# Interface review of a minibinder against a RelE/ParE family toxin

The target was a type II toxin-antitoxin system RelE/ParE family toxin from unclassified Candidatus Bathyarchaeota.

Target sequence: MNRKYRIEFTPRFRRRFKALSRDVQVRILRKVKLLQDDPYLGKPLRGEWRGIYSLRIGNFRVLYQLKDDCVFLLTVAHRKRIYQRQS

Starting binder sequence: NDLKEEIEDAVEDAERKSGEERREIIRYLALVIFELGEIFYNDGQVELLKELKNLLKRQAKKVKNPAFKKTLERGYRAIKRAIKKYKAKMAAAQ

Folding the sequences together gives this model.
């Protein structure tokens, strides 16, 4: 069997996710499921964000981190705000 | 948790709406239930699958619209089958 990565829905991610429209939520879950097969689908970030990936869903971005066999979903927000005060 | 609350809120919202708005919320619920079920199954998160199953059973009891109730019951049965499949898989691996 192909090995899959686990998804951890962190508390911050869950709160931000709940605030999104229902259409965006479904689209996010579909893309997040793809990370279980290929966690490198997101764009790797640089500088102080090194080790974090950004997954694009329309105008929104999900930031996530890989550790062992787990994808930690850190936060989600509109692309214009995702890189502000995220650290 | 926040995901469970989101499903509960959508169920209540669909019961208050009608026509296309209701159909859109029902479609949202069907899709969210499917995607979460697959993610939790892939993760081996049996306790989260059980929580989702129990939530769907409770919500199906509350819902009056027949098509909406059927959607929730289908989700419930799908999650129940996923739990059984996962347990059989783990038993065979021993």
């Amino acid at each position: 069997m192909n090995r899959k990565y686990r998804i951890e829905f962190t508390p911050r991610f869950r709160r931000r996710f709940k605030a999104l429209s229902r259409d965006v939520q479904v689209r996010i879950l579909r893309k997040v499921k793809l990370l279980q097969d290929d966690p490198y689908l997101g764009k790797p970030l640089r500088g102080e964000w090194r080790g974090i990936y950004s997954l694009r869903i329309g105008n929104f971005r999900v930031l996530y981190q890989l550790k062992d066999d787990c994808v930690f979903l850190l936060t989600v927000a509109h692309r214009k705000r995702i890189y502000q005060r995220q650290s | 948790n926040d995901l469970k609350e989101e499903i509960e809120d959508a169920v209540e919202d669909a019961e208050r709406k009608s026509g296309e708005e209701r159909r859109e919320i029902i479609r949202y619920l069907a899709l969210v239930i499917f995607e979460l079920g697959e993610i939790f199954y892939n993760d081996g998160q049996v306790e989260l699958l059980k929580e989702l199953k129990n939530l769907l059973k409770r919500q199906a009891k509350k819902v009056k619209n027949p098509a909406f109730k059927k959607t929730l019951e289908r989700g419930y049965r799908a999650i129940k089958r996923a739990i059984k499949k996962y347990k059989a898989k783990m038993a065979a691996a021993q």

Nothing was measured in a lab: every structure and outcome here was a computed prediction.

## Helix 2 and neighbouring helix 1

Trial 1 made the replacements A10W+I39W in the starting binder, the first parent. A10, in helix 1, had grazed target R22, while I39, in helix 2, had rested against target I7, F9, K33 and Q36. Against the parent, the pair likely lost heavily on binding. The variant could not be placed reliably on the target. Tryptophan may have overfilled the space at position 39, but neither replacement was tried alone.

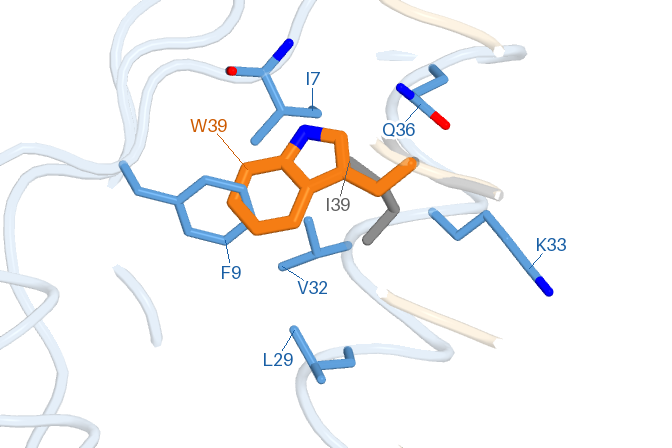
I39W on the parent's pose near target I7, F9, K33 and Q36, with the old side chain gray, the new one orange and target residues blue. Only one of the repeated predictions is pictured each time, with dashes for its possible hydrogen bonds; the text goes by what most predictions agree on, which may be fewer bonds.

Trial 2, Y28L, replaced a helix 2 tyrosine that lay against target R22 and V26 and hydrogen-bonded to Q25. Introducing it sharply lowered predicted affinity. No dependable pose emerged, perhaps because leucine offered neither the broad ring nor the hydroxyl.

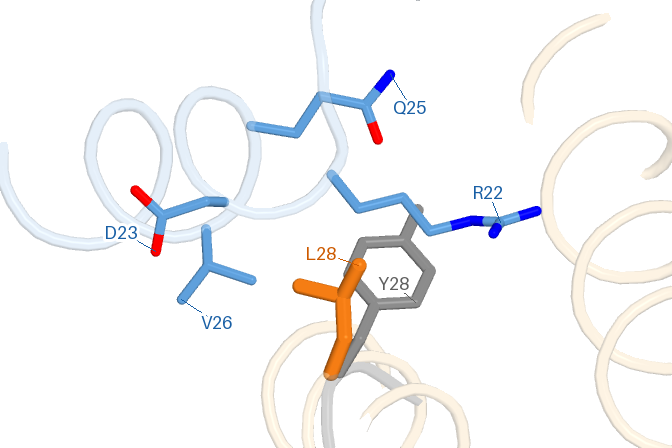
Y28L on the parent's pose, beside target R22, Q25 and V26.

Trial 3, D2M, changed an aspartate at the start of helix 1 that touched target R14. Its effect was a large boost in modelled binding, and the variant became the parent. M2 reached target F9 and binder L3 gained target L29, although binder E6 lost target Q25 and binder I39 lost target F9. The new hydrophobic contacts plausibly outweighed those losses in this parent.

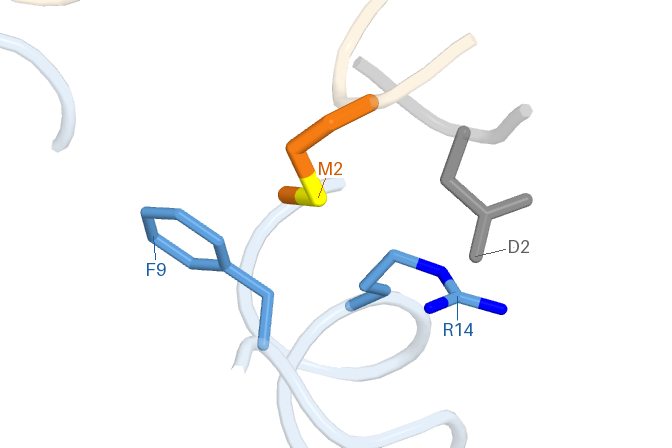
D2M near target F9 and R14, with the old binder laid onto the new pose.

Trial 4, E6I, replaced a helix 1 glutamate that leaned on target K18. It pushed predicted binding upward and was carried forward. I6 settled against target F17, while binder L3 lost target F17 and L29. A nonpolar side chain probably suited the aromatic surface better than a carboxylate did.

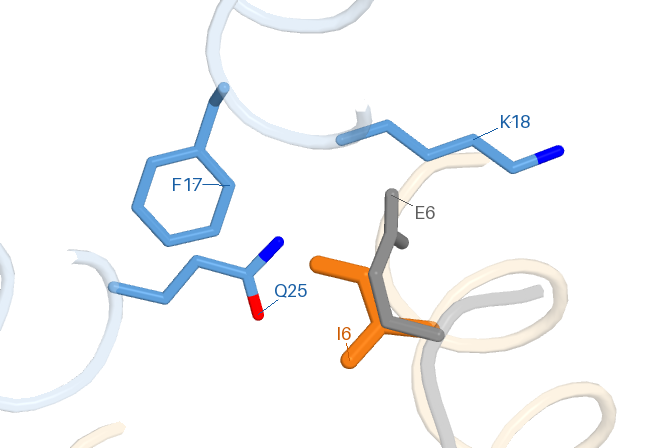
E6I with target F17, K18 and Q25.

Trial 5, I39Y, changed the isoleucine that contacted target I7, K33 and Q36, with a backbone hydrogen bond to Q36. It likely fell far behind the parent on binding. As with tryptophan, no reliable pose was found, suggesting that this site had little room for a large aromatic group.

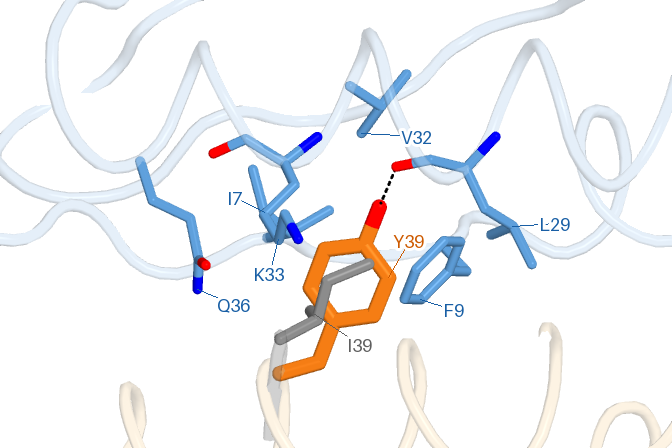
I39Y among target I7, F9, L29, K33 and Q36.

## Acidic side chains and the ends of the interface

Trial 6 combined D13H+E35Q. D13, in helix 1, had formed a salt bridge with target R22. E35, in helix 2, had bridged to target R30 and K33 and lain against L29 and R30. Introducing the pair greatly lowered expected affinity. Without a trustworthy pose, it was unclear whether one replacement or the loss of both negative charges was responsible.

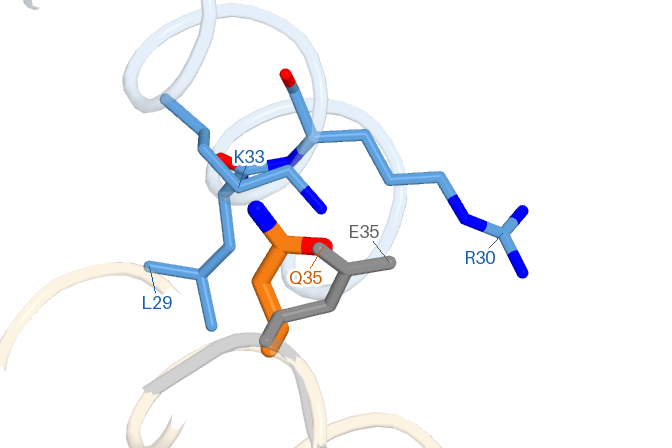
E35Q on the parent's pose, near target L29, R30 and K33.

Trial 7, E35I, changed only the glutamate that bridged to target R30 and K33. It left modelled binding about as it was, so the parent stayed. I35 still lay against target L29 and R30, so nonpolar contact may have made up for the missing salt bridges.

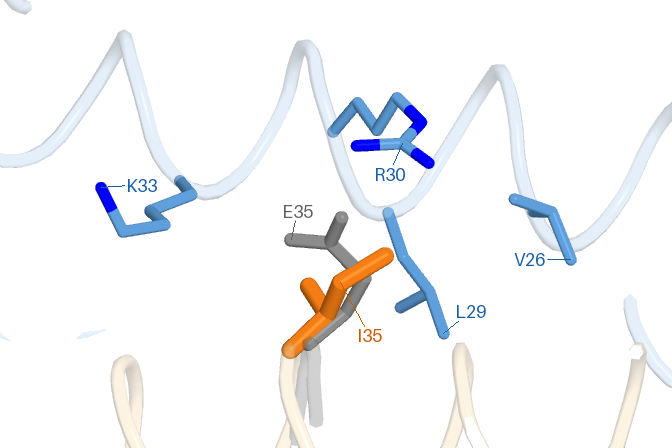
E35I with target V26, L29, R30 and K33.

Trial 8 combined M2D+D43G. M2 had by then contacted target F9, R14 and F17. D43, at the end of helix 2, had touched target R6 and hydrogen-bonded to Q36 and the backbone of I7. The pair pushed predicted binding strongly upward and gave the next parent. D2 lay against target R14 and K18, and binder L3 took over target F9, R14 and F17. G43 only brushed target Y5, R6 and Q36, and binder D9 lost a salt bridge with target K18.

L3 may have made the methionine unnecessary, and glycine may have spared the cost of partly burying a charge. Neither replacement was isolated in this parent, so the gain belonged to the pair.

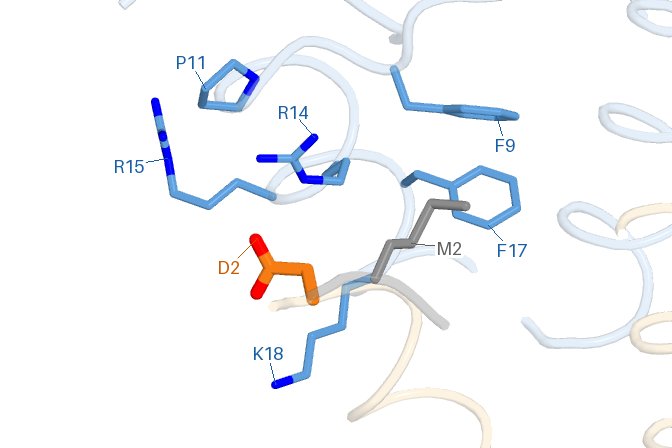
M2D with target F9, R14, F17 and K18.

## The rim facing the target's basic residues

Trial 9, D13Q, neutralised the aspartate paired with target R22. Against the parent, it likely tied on binding and was not kept. Q13 hydrogen-bonded to R22, and binder I25 also gained contact with that arginine. A neutral polar partner apparently sufficed.

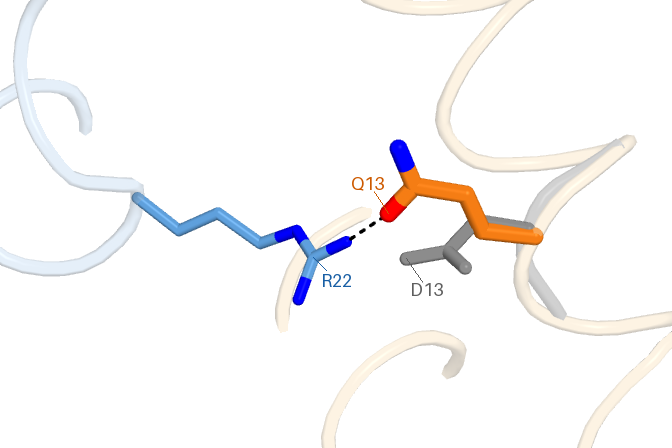
D13Q beside target R22.

Trial 10, F34D, replaced a helix 2 phenylalanine that only skimmed target K33. Introducing it kept predicted affinity about level, and the parent remained. D34 found no lasting partner, while binder I25 again met target R22. The ring had probably contributed little.

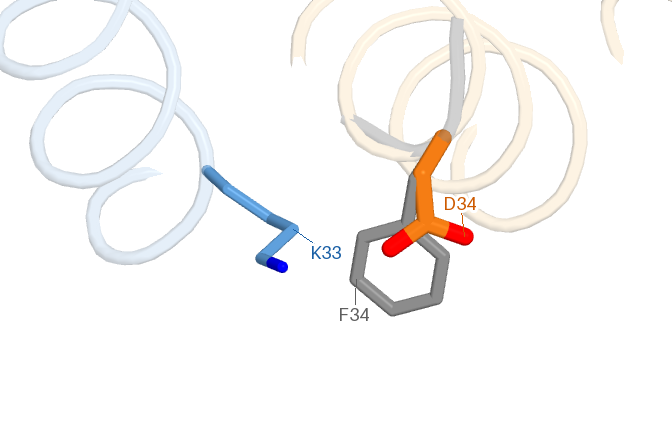
F34D beside target K33.

Trial 11, F34R, put a positive charge in place of the same ring near target K33. It also left computed binding essentially as it was and was set aside. R34 approached the like-charged target R30, but exposure to solvent may have softened the repulsion.

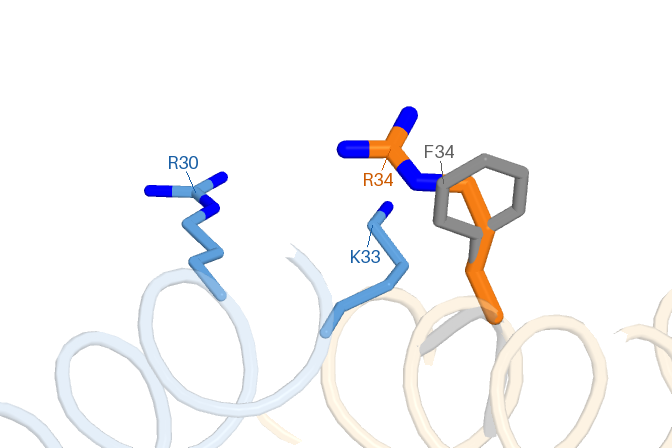
F34R with target R30 and K33.

Trial 12, D9S, shortened a helix 1 side chain in faint contact with target K18 and R22. It moved predicted binding in neither direction and was not retained. S9 grazed target R22, binder D2 gained a salt bridge with target K18, and binder I25 met target R22. Position 9 appeared peripheral.

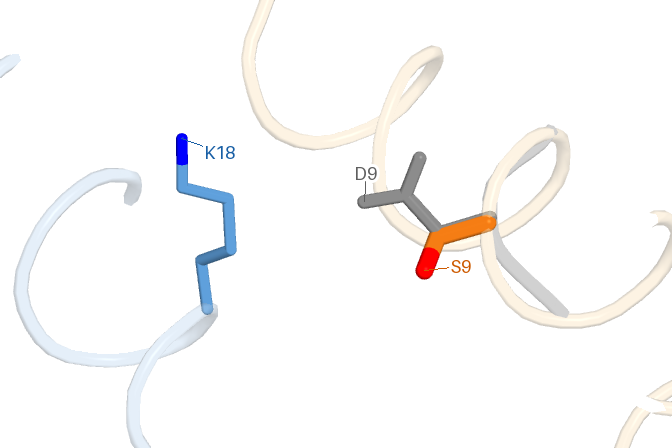
D9S near target K18.

Trial 13, E5N, replaced a helix 1 glutamate that formed a salt bridge with target K18. It likely matched the parent on binding, and the parent stood. N5 hardly reached the lysine, suggesting that the bridge was worth little, as is common where water competes for both charges.

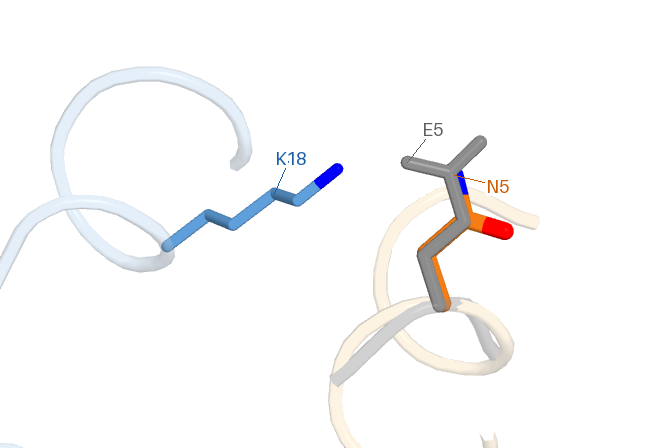
E5N near target K18.

## Helix 2, the following loop and the target's hydrophobic patch

Trial 14, E38P, changed a helix 2 glutamate that bridged to target K33. Introducing it lowered predicted affinity. P38 made only glancing contact with target K33 and Q36. Besides removing the bridge, proline lacks a backbone amide hydrogen and may have distorted the helix beside binder I39.

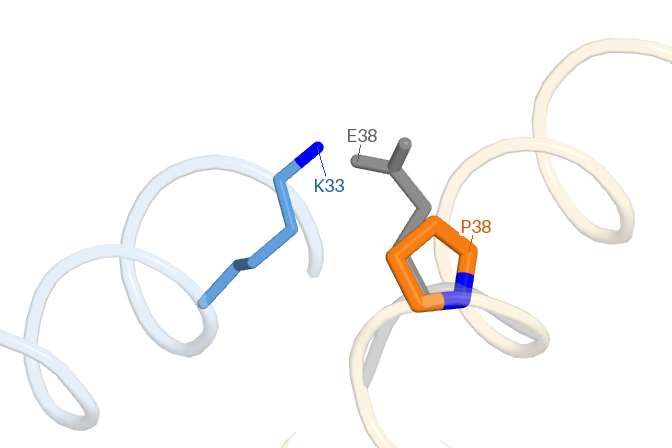
E38P beside target K33.

Trial 15, V32K, replaced the binder's helix 2 valine that sat against target L29. Its effect was a steep reduction in modelled binding. No convincing pose remained, plausibly because a long, charged side chain had been directed at a nonpolar surface.

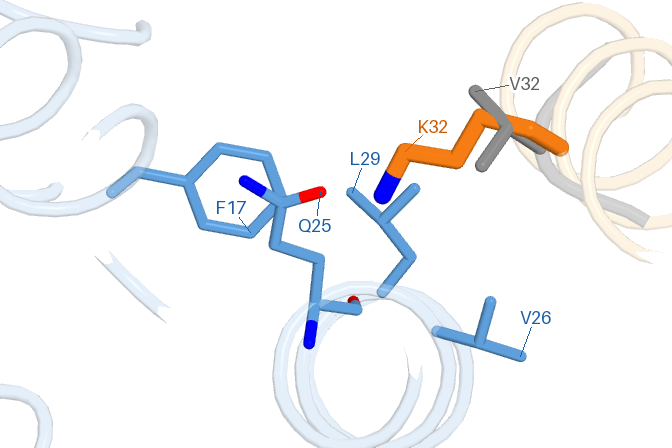
V32K on the parent's pose, among target F17, Q25, V26 and L29.

Trial 16, F40Y, added a hydroxyl to the helix 2 ring resting on target F9. Predicted binding hardly moved, and the replacement was dropped. Y40 only brushed F9, so close contact from this position seemed dispensable.

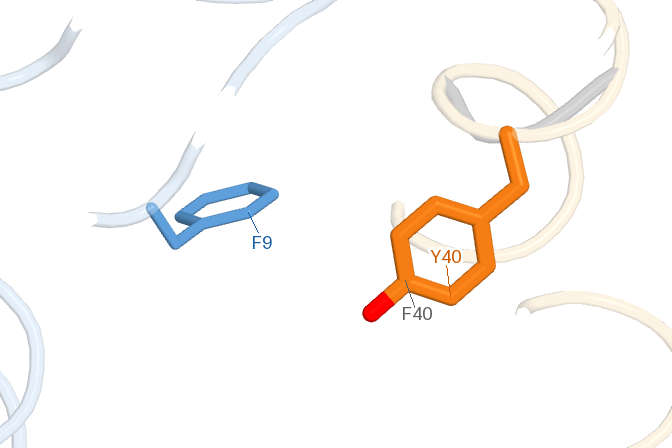
F40Y beside target F9.

Trial 17, V32I, enlarged the valine facing target L29 by one carbon. Against the parent, it likely tied on binding and was not adopted. I32 kept the L29 contact. Read alongside the lysine variant, this suggested room for modest growth if the side chain stayed nonpolar.

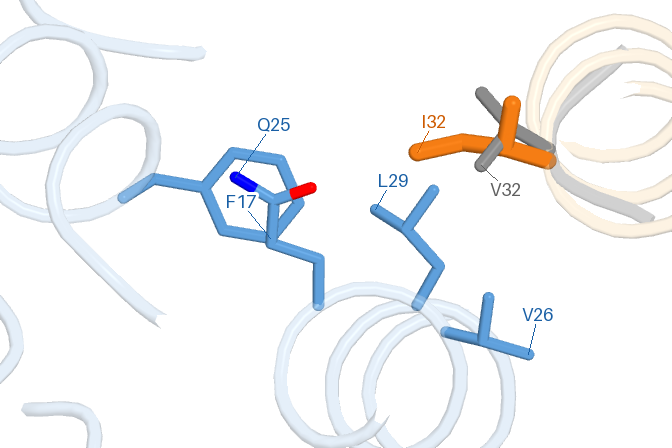
V32I among target F17, Q25, V26 and L29.

Trial 18, Q45I, replaced a loop glutamine that lay against target R6 and hydrogen-bonded to the backbone of target I7. Introducing it reduced expected affinity. I45 kept the R6 contact without the hydrogen bond, and binder F40 lost target F9. The glutamine's amide had probably helped hold this end of the binder against the target's strand.

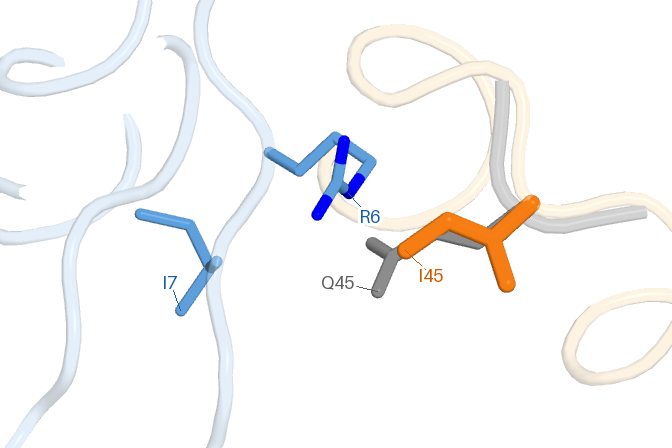
Q45I with target R6 and I7.

Trial 19 combined L3Q+I25Y. L3, in helix 1, had nestled against target F9, R14 and F17, while I25, in helix 2, had grazed target R22. The pair cut predicted binding severely. Y25 lay against R22 and hydrogen-bonded to it, but Q3 held no stable contact. Binder D2 lost target K18 and binder F40 lost target F9, although binder D9 regained its salt bridge. Losing the leucine's hydrophobic contacts was a plausible cause, but the two replacements were never separated.

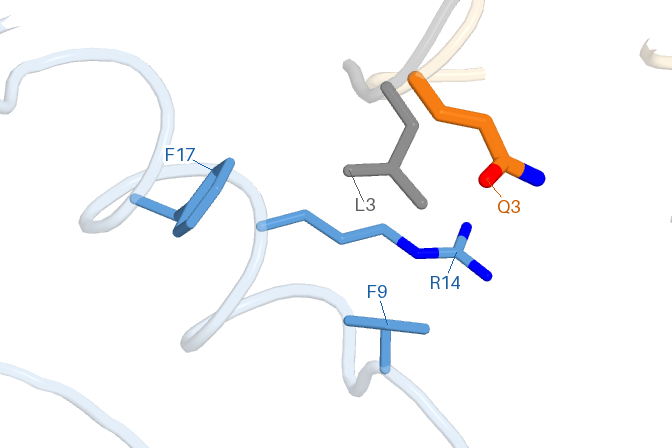
L3Q with target F9, R14 and F17.

## The interface as a whole

The best design was the parent established in trial 8, predicted to bind far better than the start. It carried E6I+D43G, with position 2 back at aspartate.

Final binder sequence: NDLKEIIEDAVEDAERKSGEERREIIRYLALVIFELGEIFYNGGQVELLKELKNLLKRQAKKVKNPAFKKTLERGYRAIKRAIKKYKAKMAAAQ

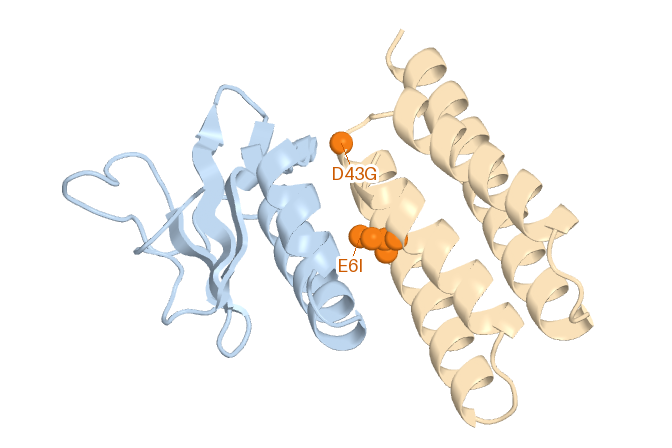
The final complex, with the target pale blue, the binder pale orange and the changes E6I+D43G as orange spheres.

The predictions favored a binder that covered target F9, F17 and L29 with aliphatic side chains: leucine at 3, isoleucine at 6 and 39, and valine or isoleucine at 32. They also favored tyrosine at 28 against target R22, Q25 and V26, and a hydrogen-bonding side chain at 45 for the backbone of target I7. Glycine at 43 was supported only together with aspartate at 2.

Acidic binder residues complemented the target's basic rim, yet the salt bridges from positions 5, 13 and 35 could each be given up singly, and positions 9 and 34 tolerated the replacements tried. The predictions argued against large aromatics at 39, lysine at 32, leucine at 28, proline at 38 and isoleucine at 45, as well as the pairs D13H+E35Q and L3Q+I25Y.